The target is a tetratricopeptide repeat protein from Leptospira.

Target sequence: MLSGPLRSETSPKSLLETQAENLLRIAEEAYKDRKFHKSIEEIKSFLILYPFSKSKNRAYEVLKNNYSRLGRPEKVLEISLRQYAEEPTSTLGLNSYFEAGKLYLEIGEEEKAKKVFQSICSQSFSRELAEKASLELSEWEILTGSKSEIQECAEK

Starting binder: MEDELDEIREELEEAIEELRKAGLSDEEYEAALSEVFGPLADAFLSDNPDSDDDWDAILDAFFEVVRAR

Backbone model:
């Protein structure tokens, strides 16, 4: 036993997680090198090989970054929705849903964006995200002149 | 394609049921289930190795089954 035991992982899961982190690192380096299709392939492999990795959401973020750099916002949206569907009760999942709402606005799907922000506002287990969603609804209403009486988290 | 996914879902459900009976730690359970999933996904994806739709479908099937348990 080493004098710094929390810095060493020797369990079977620790080995699996180390392998997962190594593959993720390869994908991250490919992204930094602007090898976006290579990075995407590595992340897709990561998600199949290590579906329970503690780094799974980091992998999703790299995947979305690649698609964003390739000008594929519809793919970024698809991945954000997947992150939410997989963890609908976590702050990370709800953050991803908020990103999906903003992406809906960017691609012109205004009604879907409103539904997303209204949903986040009504869930309220993350006060910060509820406030951010409310601001997005208010800003959208102001910019568009919409009569959609969207108020700061007033409804469930 | 949907028939093949249904077979994979059934196999995952059976594996989950067996693994739950084994009294594994959460970490042991996850590692074991990952070892079951990998070959199933590889076989499914080998029919259309470049298909993003197949990748999405097999991941959806996996997490749908895992969440239901």
């Amino acid at each position: 036993m080493l004098s710094g035991p929390l810095r060493s992982e020797t369990s079977p899961k620790s080995l699996l997680e180390t392998q997962a982190e190594n593959l993720l690192r390869i994908a991250e380096e490919a992204y930094k090198d602007r090898k976006f299709h290579k990075s995407i392939e590595e992340i897709k492999s990561f998600l199949i090989l290590y579906p329970f990795s503690k780094s799974k959401n980091r992998a999703y973020e790299v995947l979305k970054n690649n698609y964003s750099r390739l000008g594929r916002p519809e793919k970024v949206l698809e991945i954000s929705l997947r992150q939410y569907a997989e963890e609908p009760t976590s702050t990370l999942g709800l953050n991803s849903y908020f990103e999906a709402g903003k992406l809906y606005l960017e691609i012109g799907e205004e009604e879907k964006a409103k539904k997303v922000f209204q949903s986040i506002c009504s869930q309220s287990f993350s006060r910060e995200l509820a406030e951010k969603a409310s601001l997005e609804l208010s800003e959208w209403e102001i910019l568009t002149g919409s009569k959609s009486e969207i108020q700061e988290c007033a409804e469930k | 394609m949907e028939d093949e996914l249904d077979e994979i879902r059934e196999e995952l459900e059976e594996a989950i049921e067996e693994l739950r009976k084994a009294g594994l730690s959460d970490e042991e359970y996850e590692a074991a289930l990952s070892e079951v999933f990998g070959p199933l996904a590889d076989a499914f994806l080998s029919d259309n190795p470049d298909s993003d739709d197949d990748w999405d479908a097999i991941l959806d099937a996996f997490f749908e089954v895992v969440r239901a348990r």

Every structure and binding outcome here comes from computation, with no experimental measurement behind it.

The first variant combines E30R, W55Y and R67V. The binder's E30 rests on target F52, and R67 hydrogen-bonds to the target's E86 backbone. W55 hydrogen-bonds to the target's K44 backbone and packs against K44, L47, I48 and I79. Predicted affinity decreases sharply. No reliable pose emerges, and the loss cannot be assigned to any one replacement.

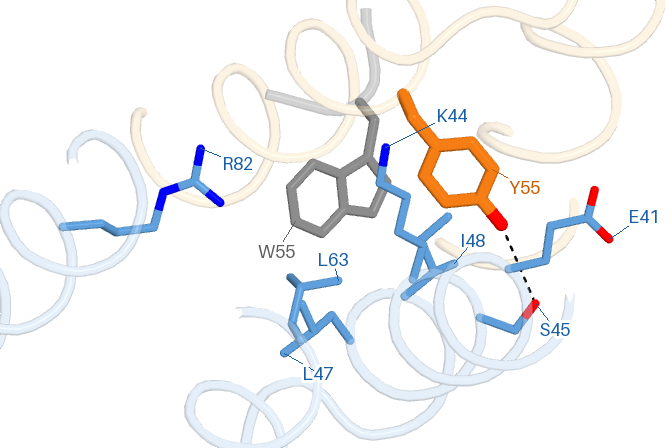
W55Y near target K44, L47 and I48, with the old side chain gray, the new one orange and target residues blue. Only one of the repeated predictions is pictured each time, with dashes for its possible hydrogen bonds; the discussion ignores those that don't recur across predictions.

Next come L59E, D60W and F63K, all in the binder's third helix. L59 touches target L47, I48 and R82, D60 forms a salt bridge with R82, and F63 lies against P51 and E86. The variant is predicted to bind far more weakly. Its placement is uncertain, but charging two hydrophobic contacts while removing a salt bridge is plausibly costly.

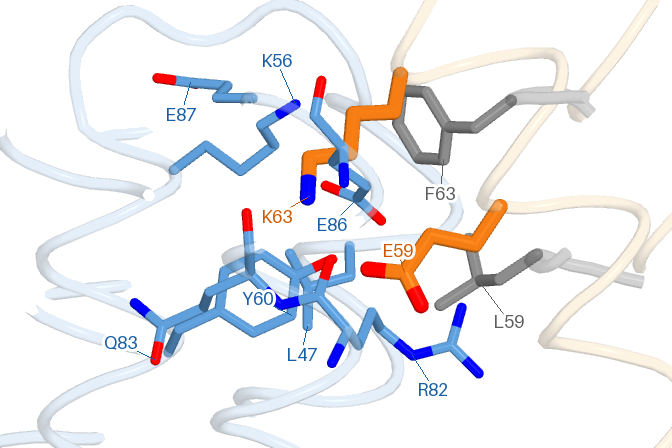
L59E and F63K laid onto the earlier pose, near target L47, R82 and E86.

Another variant tries A31M, F63Y and R67N. A31 only grazes target L16, while F63 contacts P51 and E86, and R67 bonds to the E86 backbone. Predicted affinity is essentially unchanged, so the starting design stays. M31 reaches target P12, Y63 hydrogen-bonds to K56 and the P51 backbone, and N67 keeps the backbone bond. Extra hydrogen bonds need not help, perhaps because they displace bonds to water.

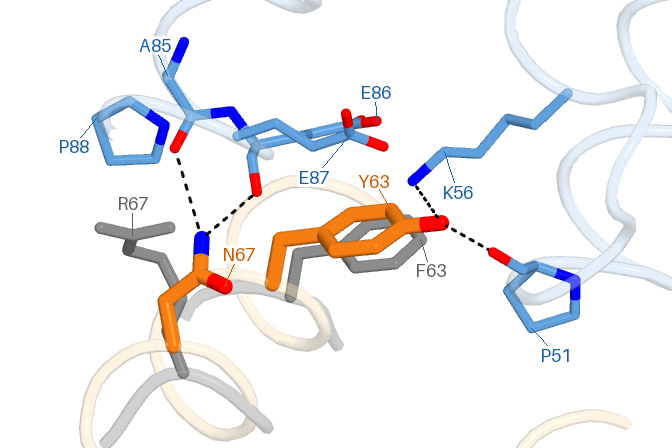
F63Y and R67N near target P51, K56 and E86.

F63Y now appears with A41I and L59I. Besides F63's contacts with target P51 and E86, this affects A41, which sits against I48, and L59, which meets L47, I48 and R82. The variant scores far below the start and has no dependable pose. Since Y63 was tolerated in other company, suspicion falls on the isoleucines, whose branching near the backbone may fit poorly around target I48.

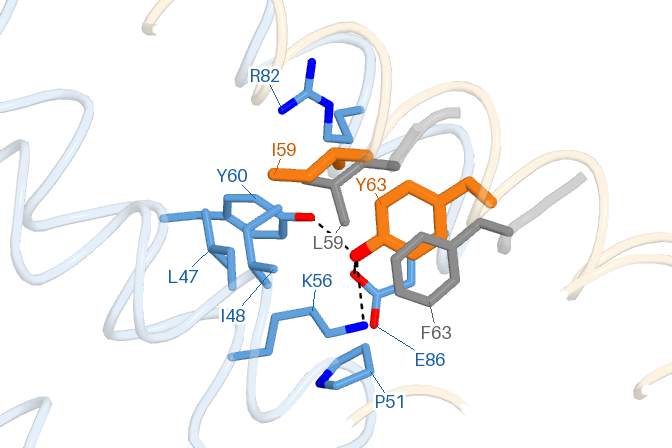
F63Y and L59I near target I48, P51 and R82.

The next set is A31D, D47R and F63N. A31 brushes target L16, the binder's D47 has no lasting target contact, and F63 leans on P51 and E86. The modelled interface improves, and this becomes the running best. D31 packs against L16, N63 hydrogen-bonds to E86, and R47 still makes no stable contact. An amide may suit the acidic E86 better than a phenyl ring does, though no single replacement can take the credit.

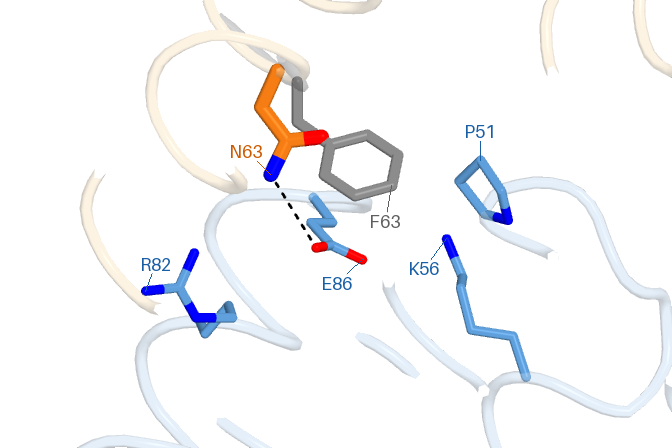
F63N near target P51 and E86.

W55F alone replaces the tryptophan that bonds to the target's K44 backbone and touches K44, L47, I48 and I79. It is predicted to bind worse than the running best. F55 keeps the first three packing contacts but loses I79 and the hydrogen bond. Tryptophan's larger ring and NH donor both probably matter here.

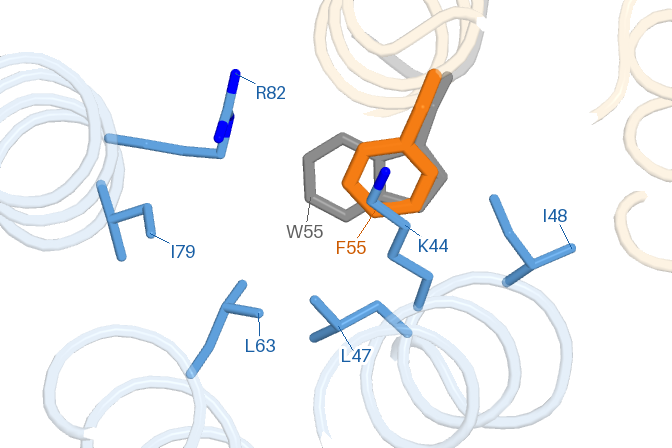
W55F among target K44, L47, I48 and I79.

R67K changes an arginine that, in the running best, bonds to the target's P51 backbone and sits near the like-charged K56. The variant scores about level and is not kept. K67 makes no persistent target contact, suggesting that the arginine's bond is worth little or is offset by repulsion.

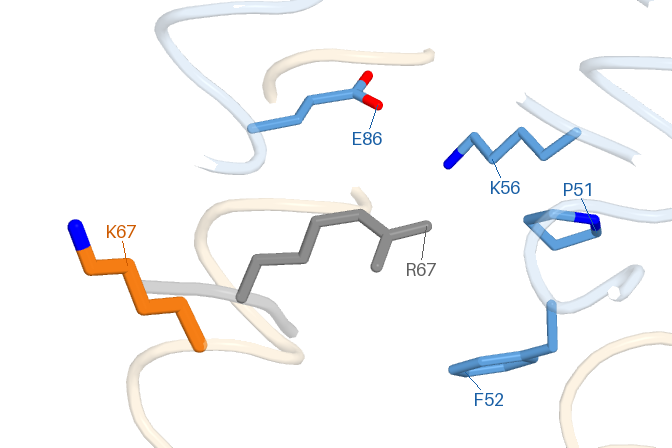
R67K near target P51 and K56.

With L59Q, the leucine lying against target I48 and R82 becomes polar. Predicted affinity decreases. Q59 only skims L47, I48 and R82, and the binder's W55 loses its contact with I79. Leucine's compact hydrocarbon probably fills this space better than an amide can.

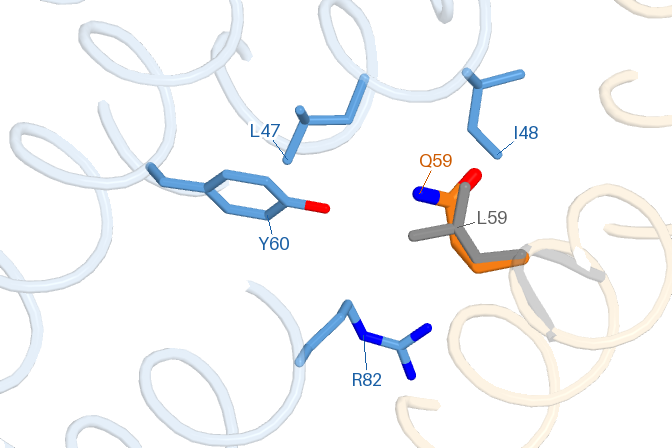
L59Q near target L47, I48 and R82.

D31N removes the charge from the aspartate touching target L16. This variant is predicted to bind more weakly. N31 still touches L16, but packing contacts disappear at the binder's W55, L59 and N63. The negative charge may help, although the local contacts do not explain how.

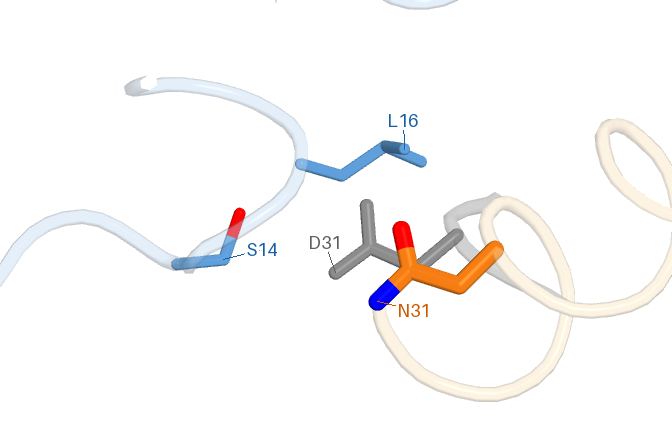
D31N beside target S14 and L16.

In the binder's second helix, F37L shrinks a side chain that rests on target I48. The modelled interface deteriorates greatly. The binder shifts, L37 meets P51 instead, and W55 loses both its bond to the K44 backbone and its contact with I79. The phenyl ring seems to hold the binder in register.

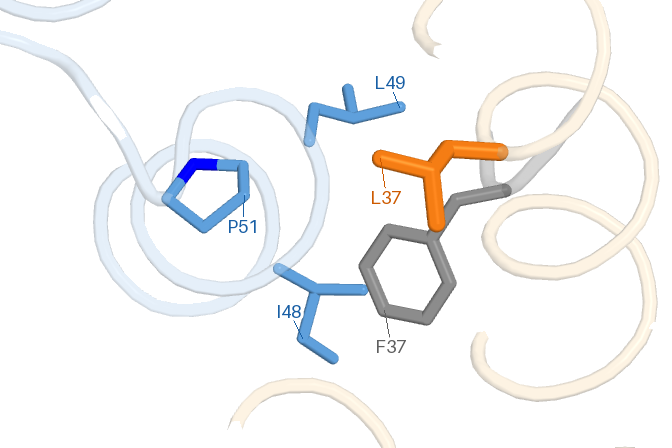
F37L near target I48, L49 and P51, with the old binder laid onto the new pose.

E30R, L33M and A41S also alter the second helix. E30 and L33 both contact target F52, while A41 lightly touches I48. The result scores far below the running best, with no trustworthy pose. Disturbed packing around F52 is one possible cause, but the three effects cannot be separated.

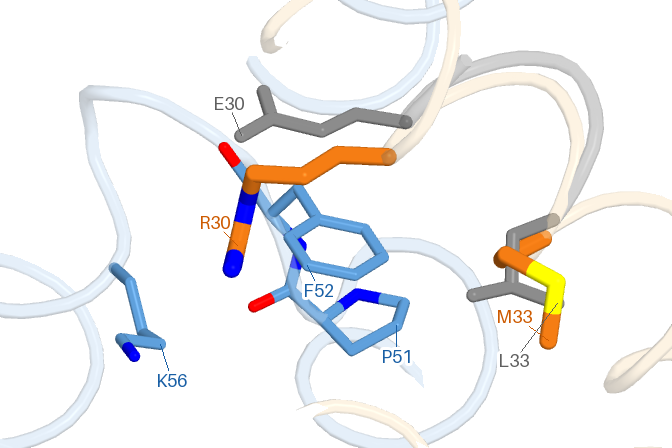
E30R and L33M laid onto the earlier pose, near target P51, F52 and K56.

D52W puts a large ring in place of the aspartate that forms salt bridges with target K44 and K75. The variant is predicted to bind much worse. W52 packs against K44, Y67 and I79 and hydrogen-bonds to E78, but both salt bridges vanish and the binder's W55 loses I79. Added bulk apparently cannot make up for a charge paired with two lysines.

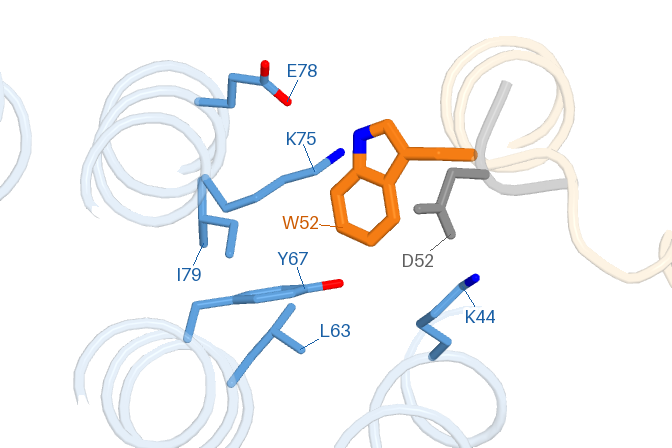
D52W among target K44, Y67, K75, E78 and I79.

F37Q, L59I and R67Q come together. F37 and L59 both touch target I48, L59 also touches R82, and R67 bonds to the P51 backbone near K56. Predicted affinity decreases steeply, and the model finds no convincing pose. Given the earlier single replacements, changing the two residues on I48 is a likelier cause than changing R67.

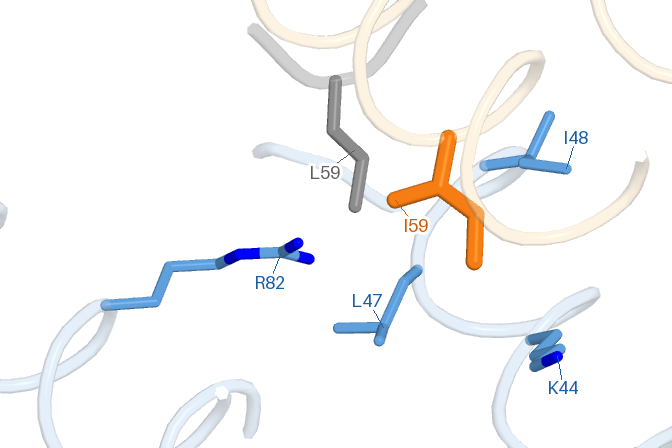
L59I near target L47, I48 and R82.

D56N neutralizes an aspartate that forms a salt bridge with target R82 but also lies near the acidic E78. The variant is predicted to bind more tightly and becomes the running best. N56 hydrogen-bonds to R82, so it likely keeps a useful link while shedding repulsion from E78. The binder's D52 now sits close to E78, evidently without cancelling the gain.

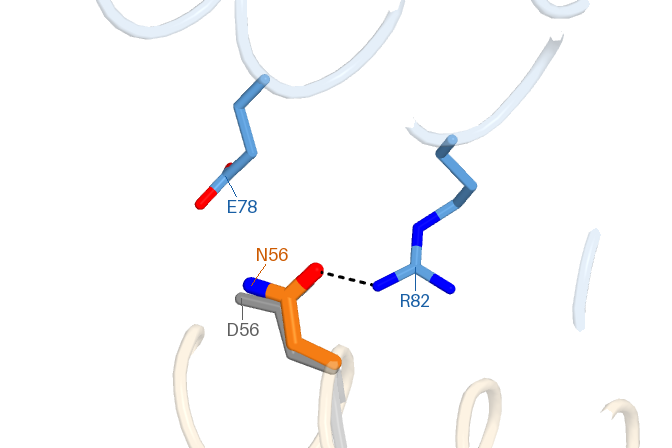
D56N with target E78 and R82.

D52N makes the same substitution one helical turn away, where the aspartate pairs with target K44 and K75 and neighbors E78. The modelled interface deteriorates severely, leaving no reliable pose. Asparagine is nearly the same size as aspartate, so this result, like D52W, points to the negative charge. Attraction to two lysines appears to outweigh one nearby glutamate.

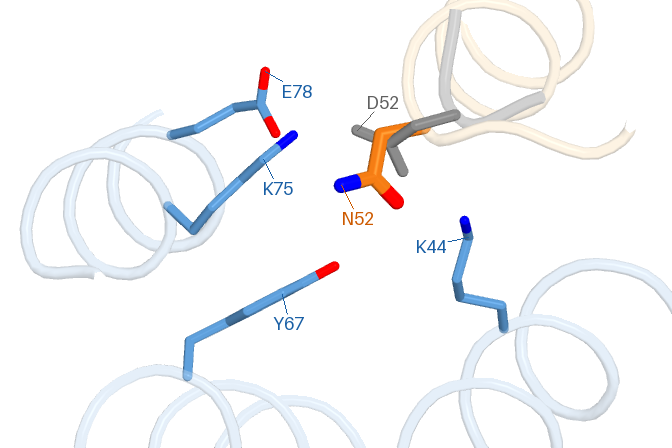
D52N laid onto the earlier pose, near target K44, K75 and E78.

A61I enlarges a third-helix residue with no regular target contact. Predicted affinity holds about steady, and the replacement is not carried forward. I61 makes no lasting contact either, which probably explains the indifference.

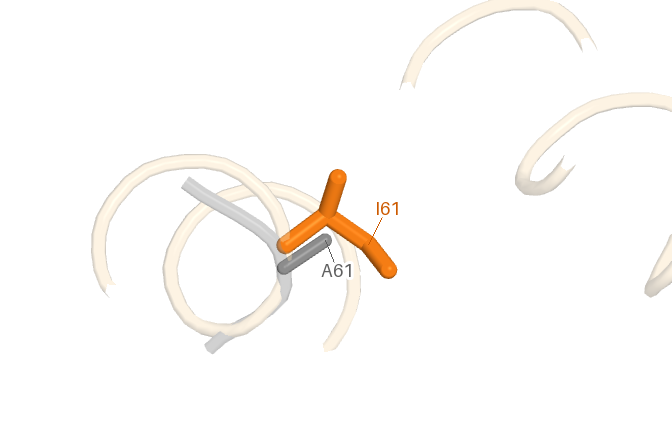
A61I, with no target residue close enough to draw.

D26E lengthens a second-helix acid that also lacks a stable target contact. It is predicted to bind about as well as the running best, which stays. E26 preserves the charge and remains off the interface, so little change is to be expected.

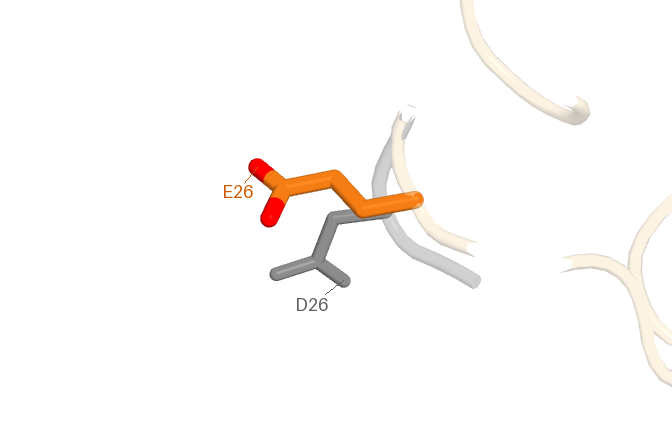
D26E, with no target residue within drawing range.

W55F is tried again, now alongside N56, where the tryptophan still bonds to the target's K44 backbone and touches K44, L47, I48 and I79. The variant scores below the running best. F55 again loses the bond and I79, and new hydrogen bonds from the binder's N56 to E78 and R67 to the A85 backbone do not compensate. The repeat supports a preference for tryptophan.

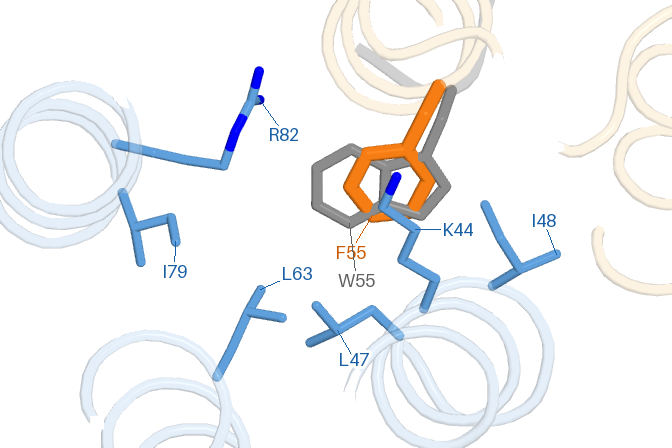
W55F in the N56 design, among target K44, L47, I48 and I79.

The best design overall carries A31D, D47R, D56N and F63N. It is predicted to bind more tightly than the start, with a confidently modelled interface.

Final binder: MEDELDEIREELEEAIEELRKAGLSDEEYEDALSEVFGPLADAFLSRNPDSDDDWNAILDAFNEVVRAR

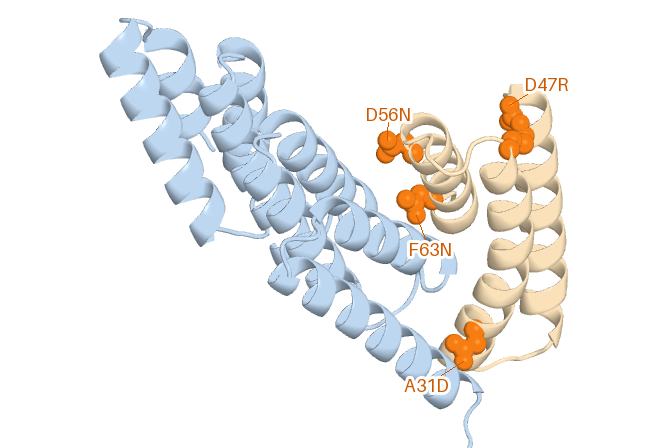
The final complex, with the target pale blue, the binder pale orange and side chains that differ from the start as orange spheres.

The predictions favor a hydrophobic core around target I48. That means phenylalanine at binder position 37, leucine at 59, and a tryptophan at 55 that bonds to the target's K44 backbone and reaches I79. The binder's A41 and L45 complete this patch, while E30, L33, F62 and V66 cover target F52, though none of these six was tested alone.

Around that core, the predictions favor matching each charge to all its neighbors. Binder position 52 needs an acid facing target K44 and K75, whereas 56 does better with a neutral amide near E78 and R82. Aspartate is preferred to asparagine at 31. The binder's D60 salt bridge with R82 and N63 hydrogen bond with E86 are present in the best design, but their individual value is unknown. Positions 26, 61 and 67 tolerate the single replacements tried. The changes to avoid are shrinking the aromatics at 37 and 55, making 59 polar, and removing the charge at 52.